Engineer: The surface our nanobody covers takes in a helix face, a loop bearing two aspartates and a strand of a bacterial dodecin domain-containing protein.

The target sequence is: MKIETKYSYEKTWSLTSEADLLKIIAEEVGDADPEGTLVYIKEVIKTGKEITVGSCKFRVKKEEK

The starting nanobody is: DVQLVESGGGLVQAGGSLRLSCAASGFTFSIVTEYWGRQAPGKGREWVSGINLRDGKTYYASSVKGRFTISRDNAKNTLYLQMNNLKPEDTALYYCATLVLISGPTPILKLYWGQGTQVTVSS

Predicted structure:
Amino acid sequence: MKIETKYSYEKTWSLTSEADLLKIIAEEVGDADPEGTLVYIKEVIKTGKEITVGSCKFRVKKEEK
Amino acid sequence: DVQLVESGGGLVQAGGSLRLSCAASGFTFSIVTEYWGRQAPGKGREWVSGINLRDGKTYYASSVKGRFTISRDNAKNTLYLQMNNLKPEDTALYYCATLVLISGPTPILKLYWGQGTQVTVSS
């Protein structure tokens, strides 16, 4: 699963490594267990939804046909 | 809004036990995970334990595993931390935190914090 992020001040989505996703989660919500939170985030976004984590949005990068 | 109030802190001798409580109040959002964290003087914040409310899985920092137990009373909407075999290095401000999902066109994951309860372990 490839995940993109976009901060509220940004116009475009960026492909984001798992290490950076964990850093974003920890910084944006002060999370004790960003690995566990990322698992939950993945369950939400794999349905096609975006999720907002603090000032940053997460989504699955959709593959082109 | 969710409000979090910690209690149960105090002064205790090394080897002793304390039970912390965190009472949540306000309108209910979908709670994802609840946590206990601590901050010792002059140090950064350290997460201590967590409980995922969807699957009941619990998490512990290696420094407290086997000594601390997280639990929840769903009827009272209260989170607990049982602390046994306390050590001077456990001295800190202990706070609870609740990670919630706020529904909407774009769901929002937000962490709410309590103000903390002081735990002091004398040697």

Analyst: Numbering runs sequentially along each chain, without an antibody scheme. The binder's CDR3 pairs with the target strand at T52, while all three CDRs touch Y40 on the target helix. Every structure and change in binding here is predicted, not measured.

Engineer: What does I to S at binder position 108, in CDR3, do?

Analyst: It comes out about level in the prediction, so the baseline, our best design so far, stays. Both side chains rest against target T52, suggesting that a large hydrophobic group is unnecessary here.

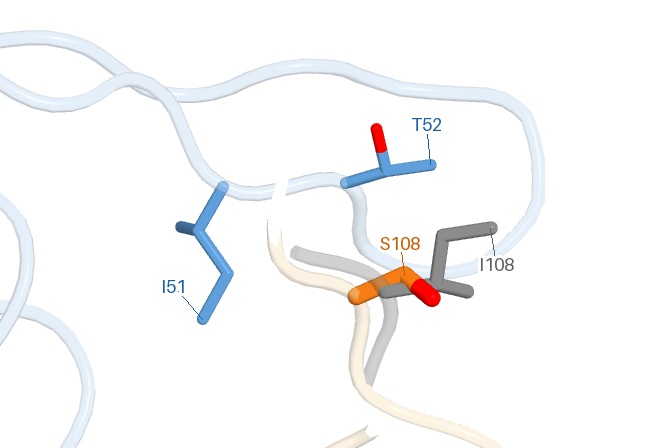
I to S at position 108, with the old side chain gray, the new one orange and target I51 and T52 blue. Dashes in these pictures mark polar contacts in a single prediction; the text follows the consensus of the predictions, so the two can differ.

Engineer: And R to W at position 54, in CDR2, with I to V at position 108?

Analyst: This variant comes out ahead and becomes the baseline. Tryptophan gives up arginine's hydrogen bond to target Y40, but its broad ring lies against both Y40 and G36. Valine still meets target T52. Neither mutation can take the credit alone.

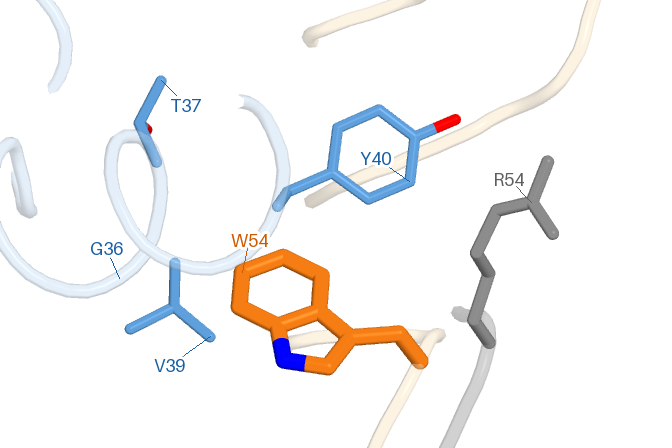
R to W at position 54, beside target G36, T37, V39 and Y40.

Engineer: What about Y to T at position 59, in CDR2, and T to Y at position 106, in CDR3?

Analyst: The prediction puts it far behind. The shorter T59 hardly reaches target D33, where tyrosine rests in the baseline, and Y106 loses threonine's contacts with target E50 and I51. Either loss could matter.

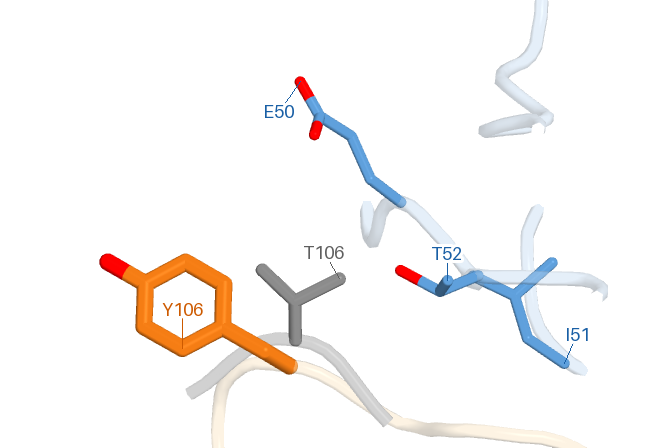
T to Y at position 106, near target E50, I51 and T52.

Engineer: Y to W at position 35, in CDR1?

Analyst: That falls far behind. Tyrosine hydrogen-bonds to target D31 and sits against D31 and A32, whereas tryptophan holds no lasting contact. The larger ring lacks the hydroxyl and probably fits this loop poorly.

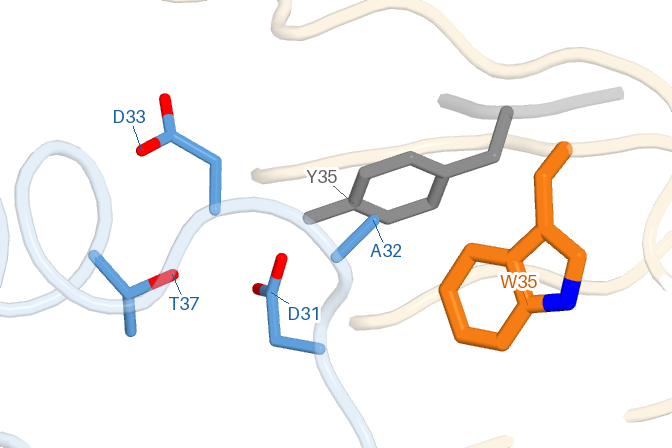
Y to W at position 35, with target D31, A32, D33 and T37.

Engineer: How about W to R at position 54, plus K to V at position 110, in CDR3?

Analyst: It comes out behind. Arginine keeps target Y40 and forms a salt bridge with E43, but loses G36. Binder position 110 has no stable target contact either way. A new charge pair does not guarantee better predicted binding.

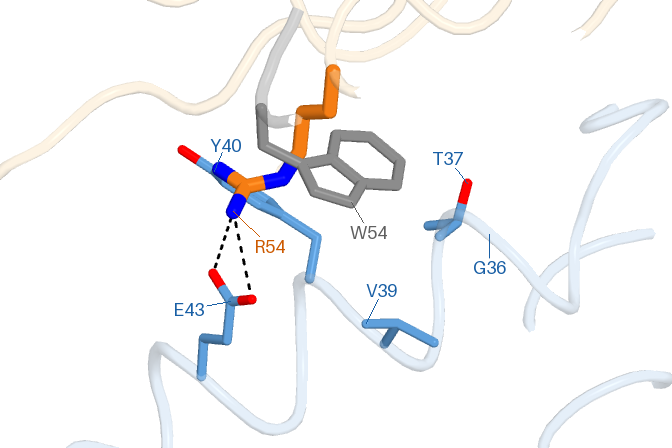
W to R at position 54, near target G36, Y40 and E43.

Engineer: Suppose W to R at position 54 comes with L to F at position 101, in CDR3.

Analyst: This pair also lands behind. Phenylalanine adds target V44 to leucine's contacts with Y40 and I51, and arginine again trades G36 for E43. The shared mutation suggests that tryptophan suits this baseline, though neither variant isolates it.

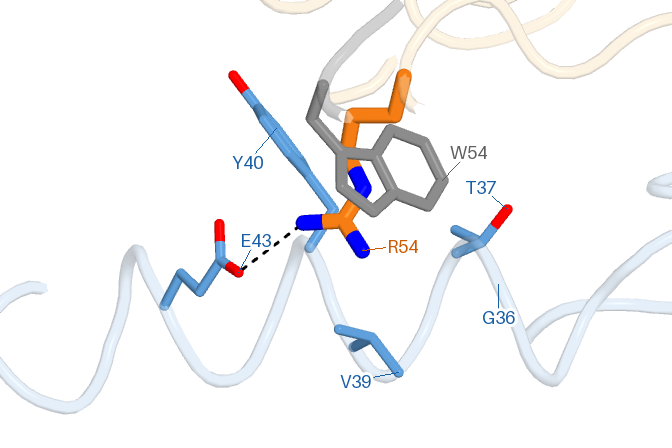
W to R at position 54, facing target G36, T37, Y40 and E43.

Engineer: What happens with P to A at position 107 and L to Y at position 111, both in CDR3?

Analyst: The variant comes out far behind. In the baseline, P107 makes a backbone hydrogen bond with target T52, and L111 leans on target V29. The mutated binder cannot be placed reliably, so there are no new contacts to explain the drop.

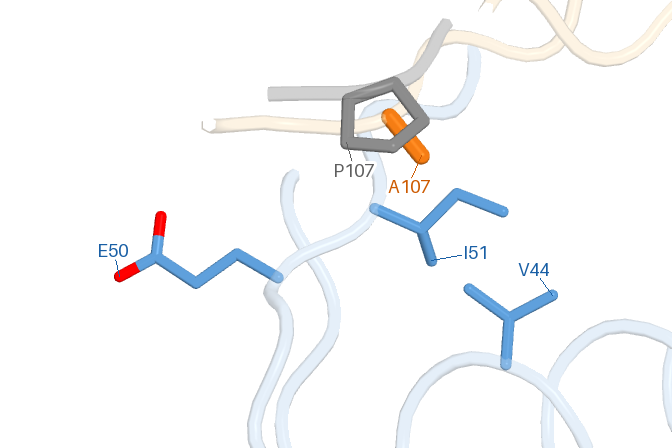
P to A at position 107, with target V44, E50 and I51.

Engineer: And L to N at position 111 alone?

Analyst: It is behind in the prediction. Asparagine replaces packing against target V29 with a hydrogen bond to its backbone, and binder Y35 loses its bond to target D31. Hydrophobic contact seems to be worth more here.

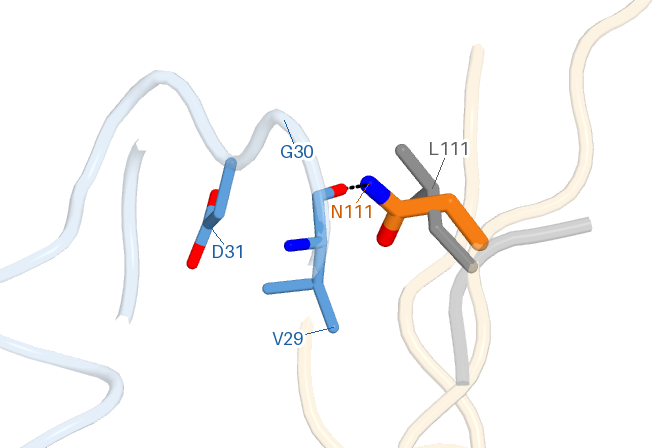
L to N at position 111, beside target V29, G30 and D31.

Engineer: What of V to M at position 32, in CDR1, with N to K at position 52, in CDR2?

Analyst: Together they come out behind. Methionine touches target Y40 as valine does. Where asparagine only grazes target D33, lysine forms a salt bridge with D31 and hydrogen bonds to T37 and the D33 backbone. Binder W47 and T106 lose contacts, however, which may offset those gains.

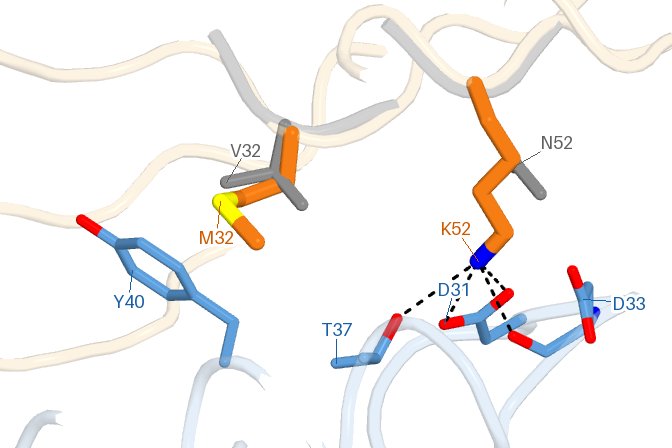
N to K at position 52 and V to M at position 32, with the old binder overlaid on the new pose near target D31, D33, T37 and Y40.

Engineer: P to L at position 107?

Analyst: This one moves ahead in the prediction and is the new baseline. Leucine keeps the backbone hydrogen bond to target T52 and adds packing against K49 and I51. That hydrophobic reach plausibly outweighs the contacts lost by binder T106 and V108.

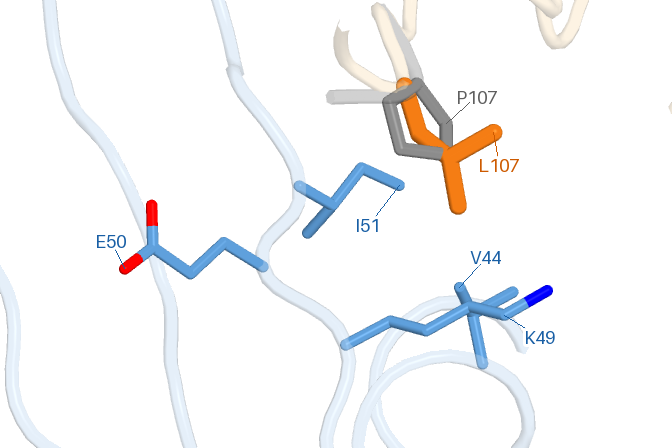
P to L at position 107, among target V44, K49, E50 and I51.

Engineer: How do S to T at position 30, in CDR1, and T to I at position 106 fare?

Analyst: They roughly tie with the baseline and are not kept. Neither residue at position 30 engages the target steadily, and both at position 106 merely brush target T52.

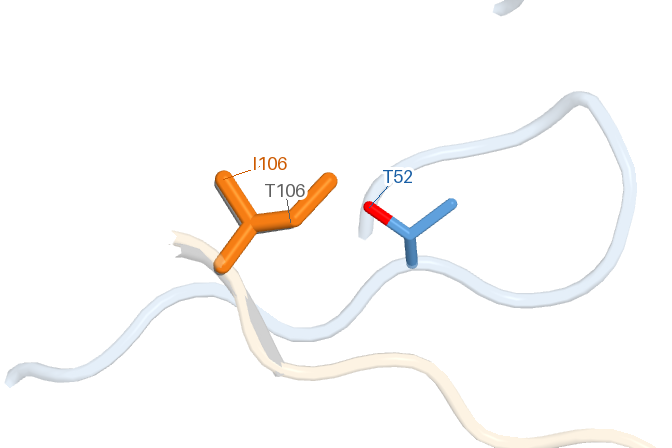
T to I at position 106, beside target T52.

Engineer: And S to T at position 30 with W to R at position 54?

Analyst: The pair comes out ahead, and both mutations carry forward. T30 just grazes target Y40, while R54 keeps Y40 and loses G36, so the contacts do not explain the gain. Since the earlier arginine variants fall behind, the preference at position 54 may depend on the surrounding sequence.

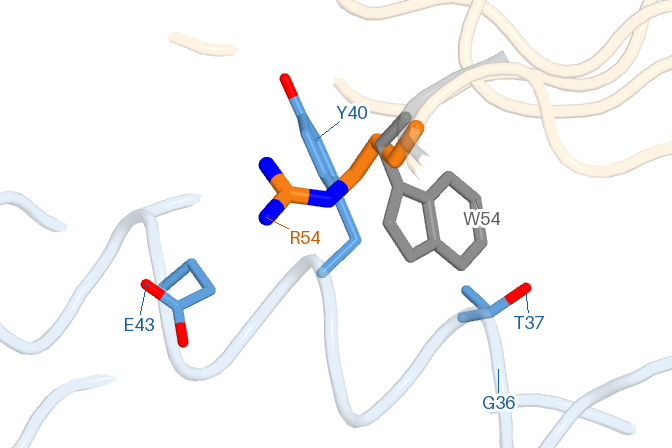
W to R at position 54, with target G36, T37, Y40 and E43.

Engineer: What does T to I at position 106 do by itself?

Analyst: The prediction is essentially unchanged, and the baseline stays. Threonine has no steady contact, and isoleucine only skims target T52. Binder R54 also slips off target Y40 without evident cost.

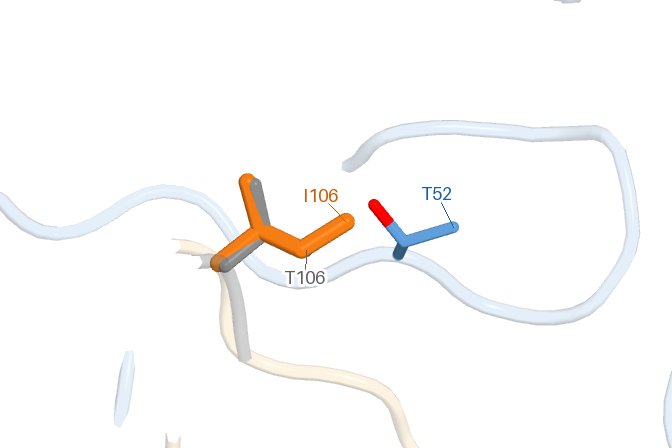
T to I at position 106, near target T52.

Engineer: T to L at position 30, together with Y to H at position 35?

Analyst: That variant drops far behind. Position 30 still only grazes target Y40, but histidine loses tyrosine's hydrogen bond to D31 and scarcely reaches D31 or A32. Its shorter reach is the likely cause, though the mutations are not separated.

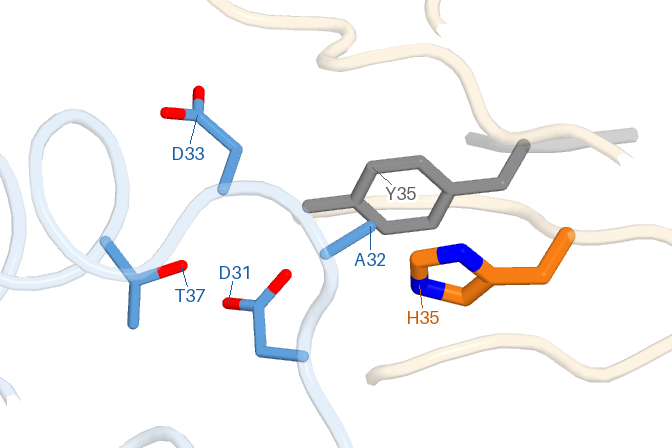
Y to H at position 35, beside target D31, A32, D33 and T37.

Engineer: What about L to P at position 107?

Analyst: Proline comes out far behind. The backbone bond to target T52 and the contact with K49 survive, but the contact with I51 goes. This supports the inference that leucine's reach to I51 matters, even with new hydrogen bonds appearing elsewhere.

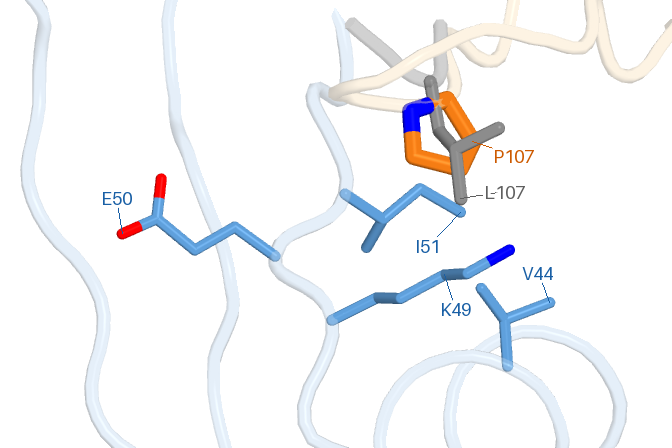
L to P at position 107, with target V44, K49, E50 and I51.

Engineer: And L to S at position 109, in CDR3, with L to W at position 111?

Analyst: Far behind in the prediction, with no dependable model of the complex. Baseline L109 nestles among target Y40, I41, I51 and V53, while L111 covers V29 and D31. Serine may leave a hydrophobic gap and tryptophan may crowd its site, but both ideas are conjecture.

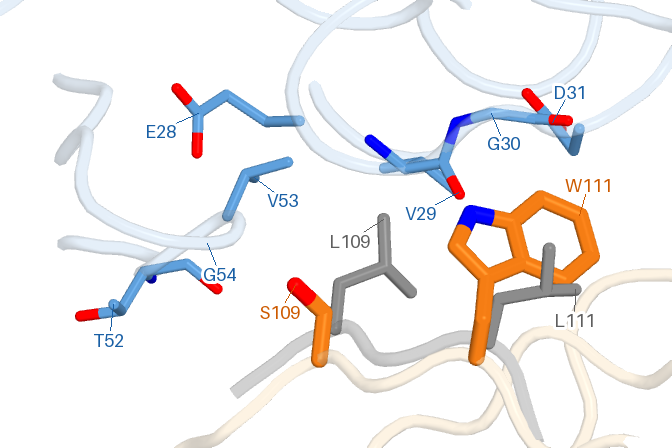
L to S at position 109 and L to W at position 111, overlaid on the baseline's pose near target V29, D31, T52 and V53.

Engineer: How does V to T at position 108 do with L to Q at position 111?

Analyst: It comes out far behind. Position 108 hardly meets target T52 either way. Glutamine keeps target V29 but loses D31, and binder Y35 loses its hold on D31 too. As with asparagine, a polar residue at position 111 may unsettle that tyrosine.

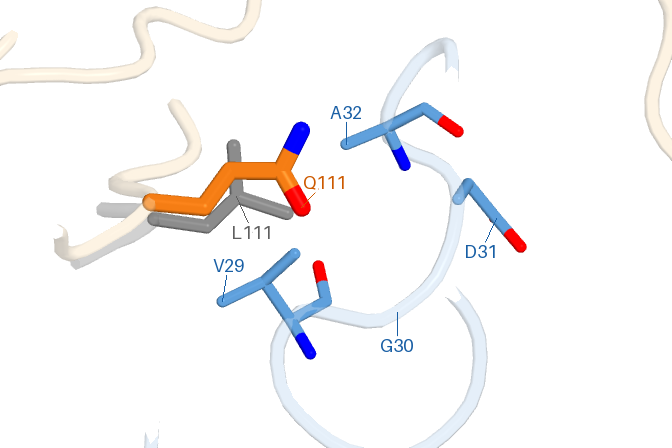
L to Q at position 111, near target V29, G30, D31 and A32.

Engineer: Which variant ranks best overall?

Analyst: The one carrying S to T at position 30, P to L at position 107 and I to V at position 108, with R54 as at the start. It comes out far ahead of the starting design in the prediction, with a confidently modelled interface.

Its sequence is: DVQLVESGGGLVQAGGSLRLSCAASGFTFTIVTEYWGRQAPGKGREWVSGINLRDGKTYYASSVKGRFTISRDNAKNTLYLQMNNLKPEDTALYYCATLVLISGPTLVLKLYWGQGTQVTVSS

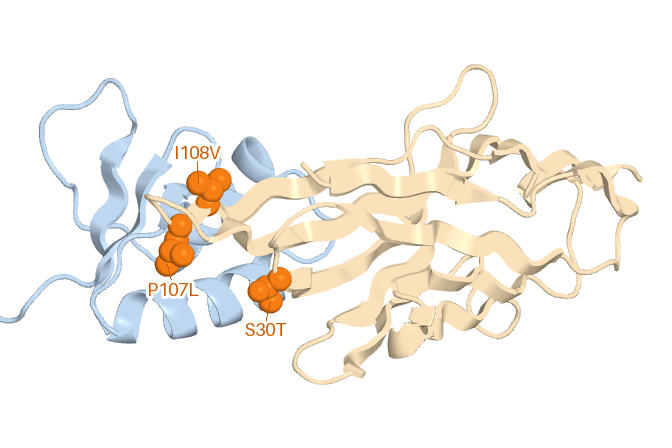
The whole final complex, with the target pale blue, the binder pale orange and side chains that differ from the start as orange spheres.

Engineer: So what does this target want from a binder?

Analyst: The predictions favor a CDR3 that pairs its backbone with target T52 and lays leucines on the surrounding surface: L107 on K49 and I51, L109 between helix and strand, and L111 on V29 and D31. They also favor tyrosine at binder position 35, hydrogen-bonded to target D31. Binder V32, R54 and L101 surround target Y40, although the choice between arginine and tryptophan at position 54 appears to depend on context.

Binder position 108 tolerates serine, and position 106 tolerates isoleucine. The predictions argue against proline at 107, other rings at 35, and polar or bulky replacements at 111, though some of that evidence comes from paired mutations. They give no encouragement to trading existing packing for extra hydrogen bonds or salt bridges.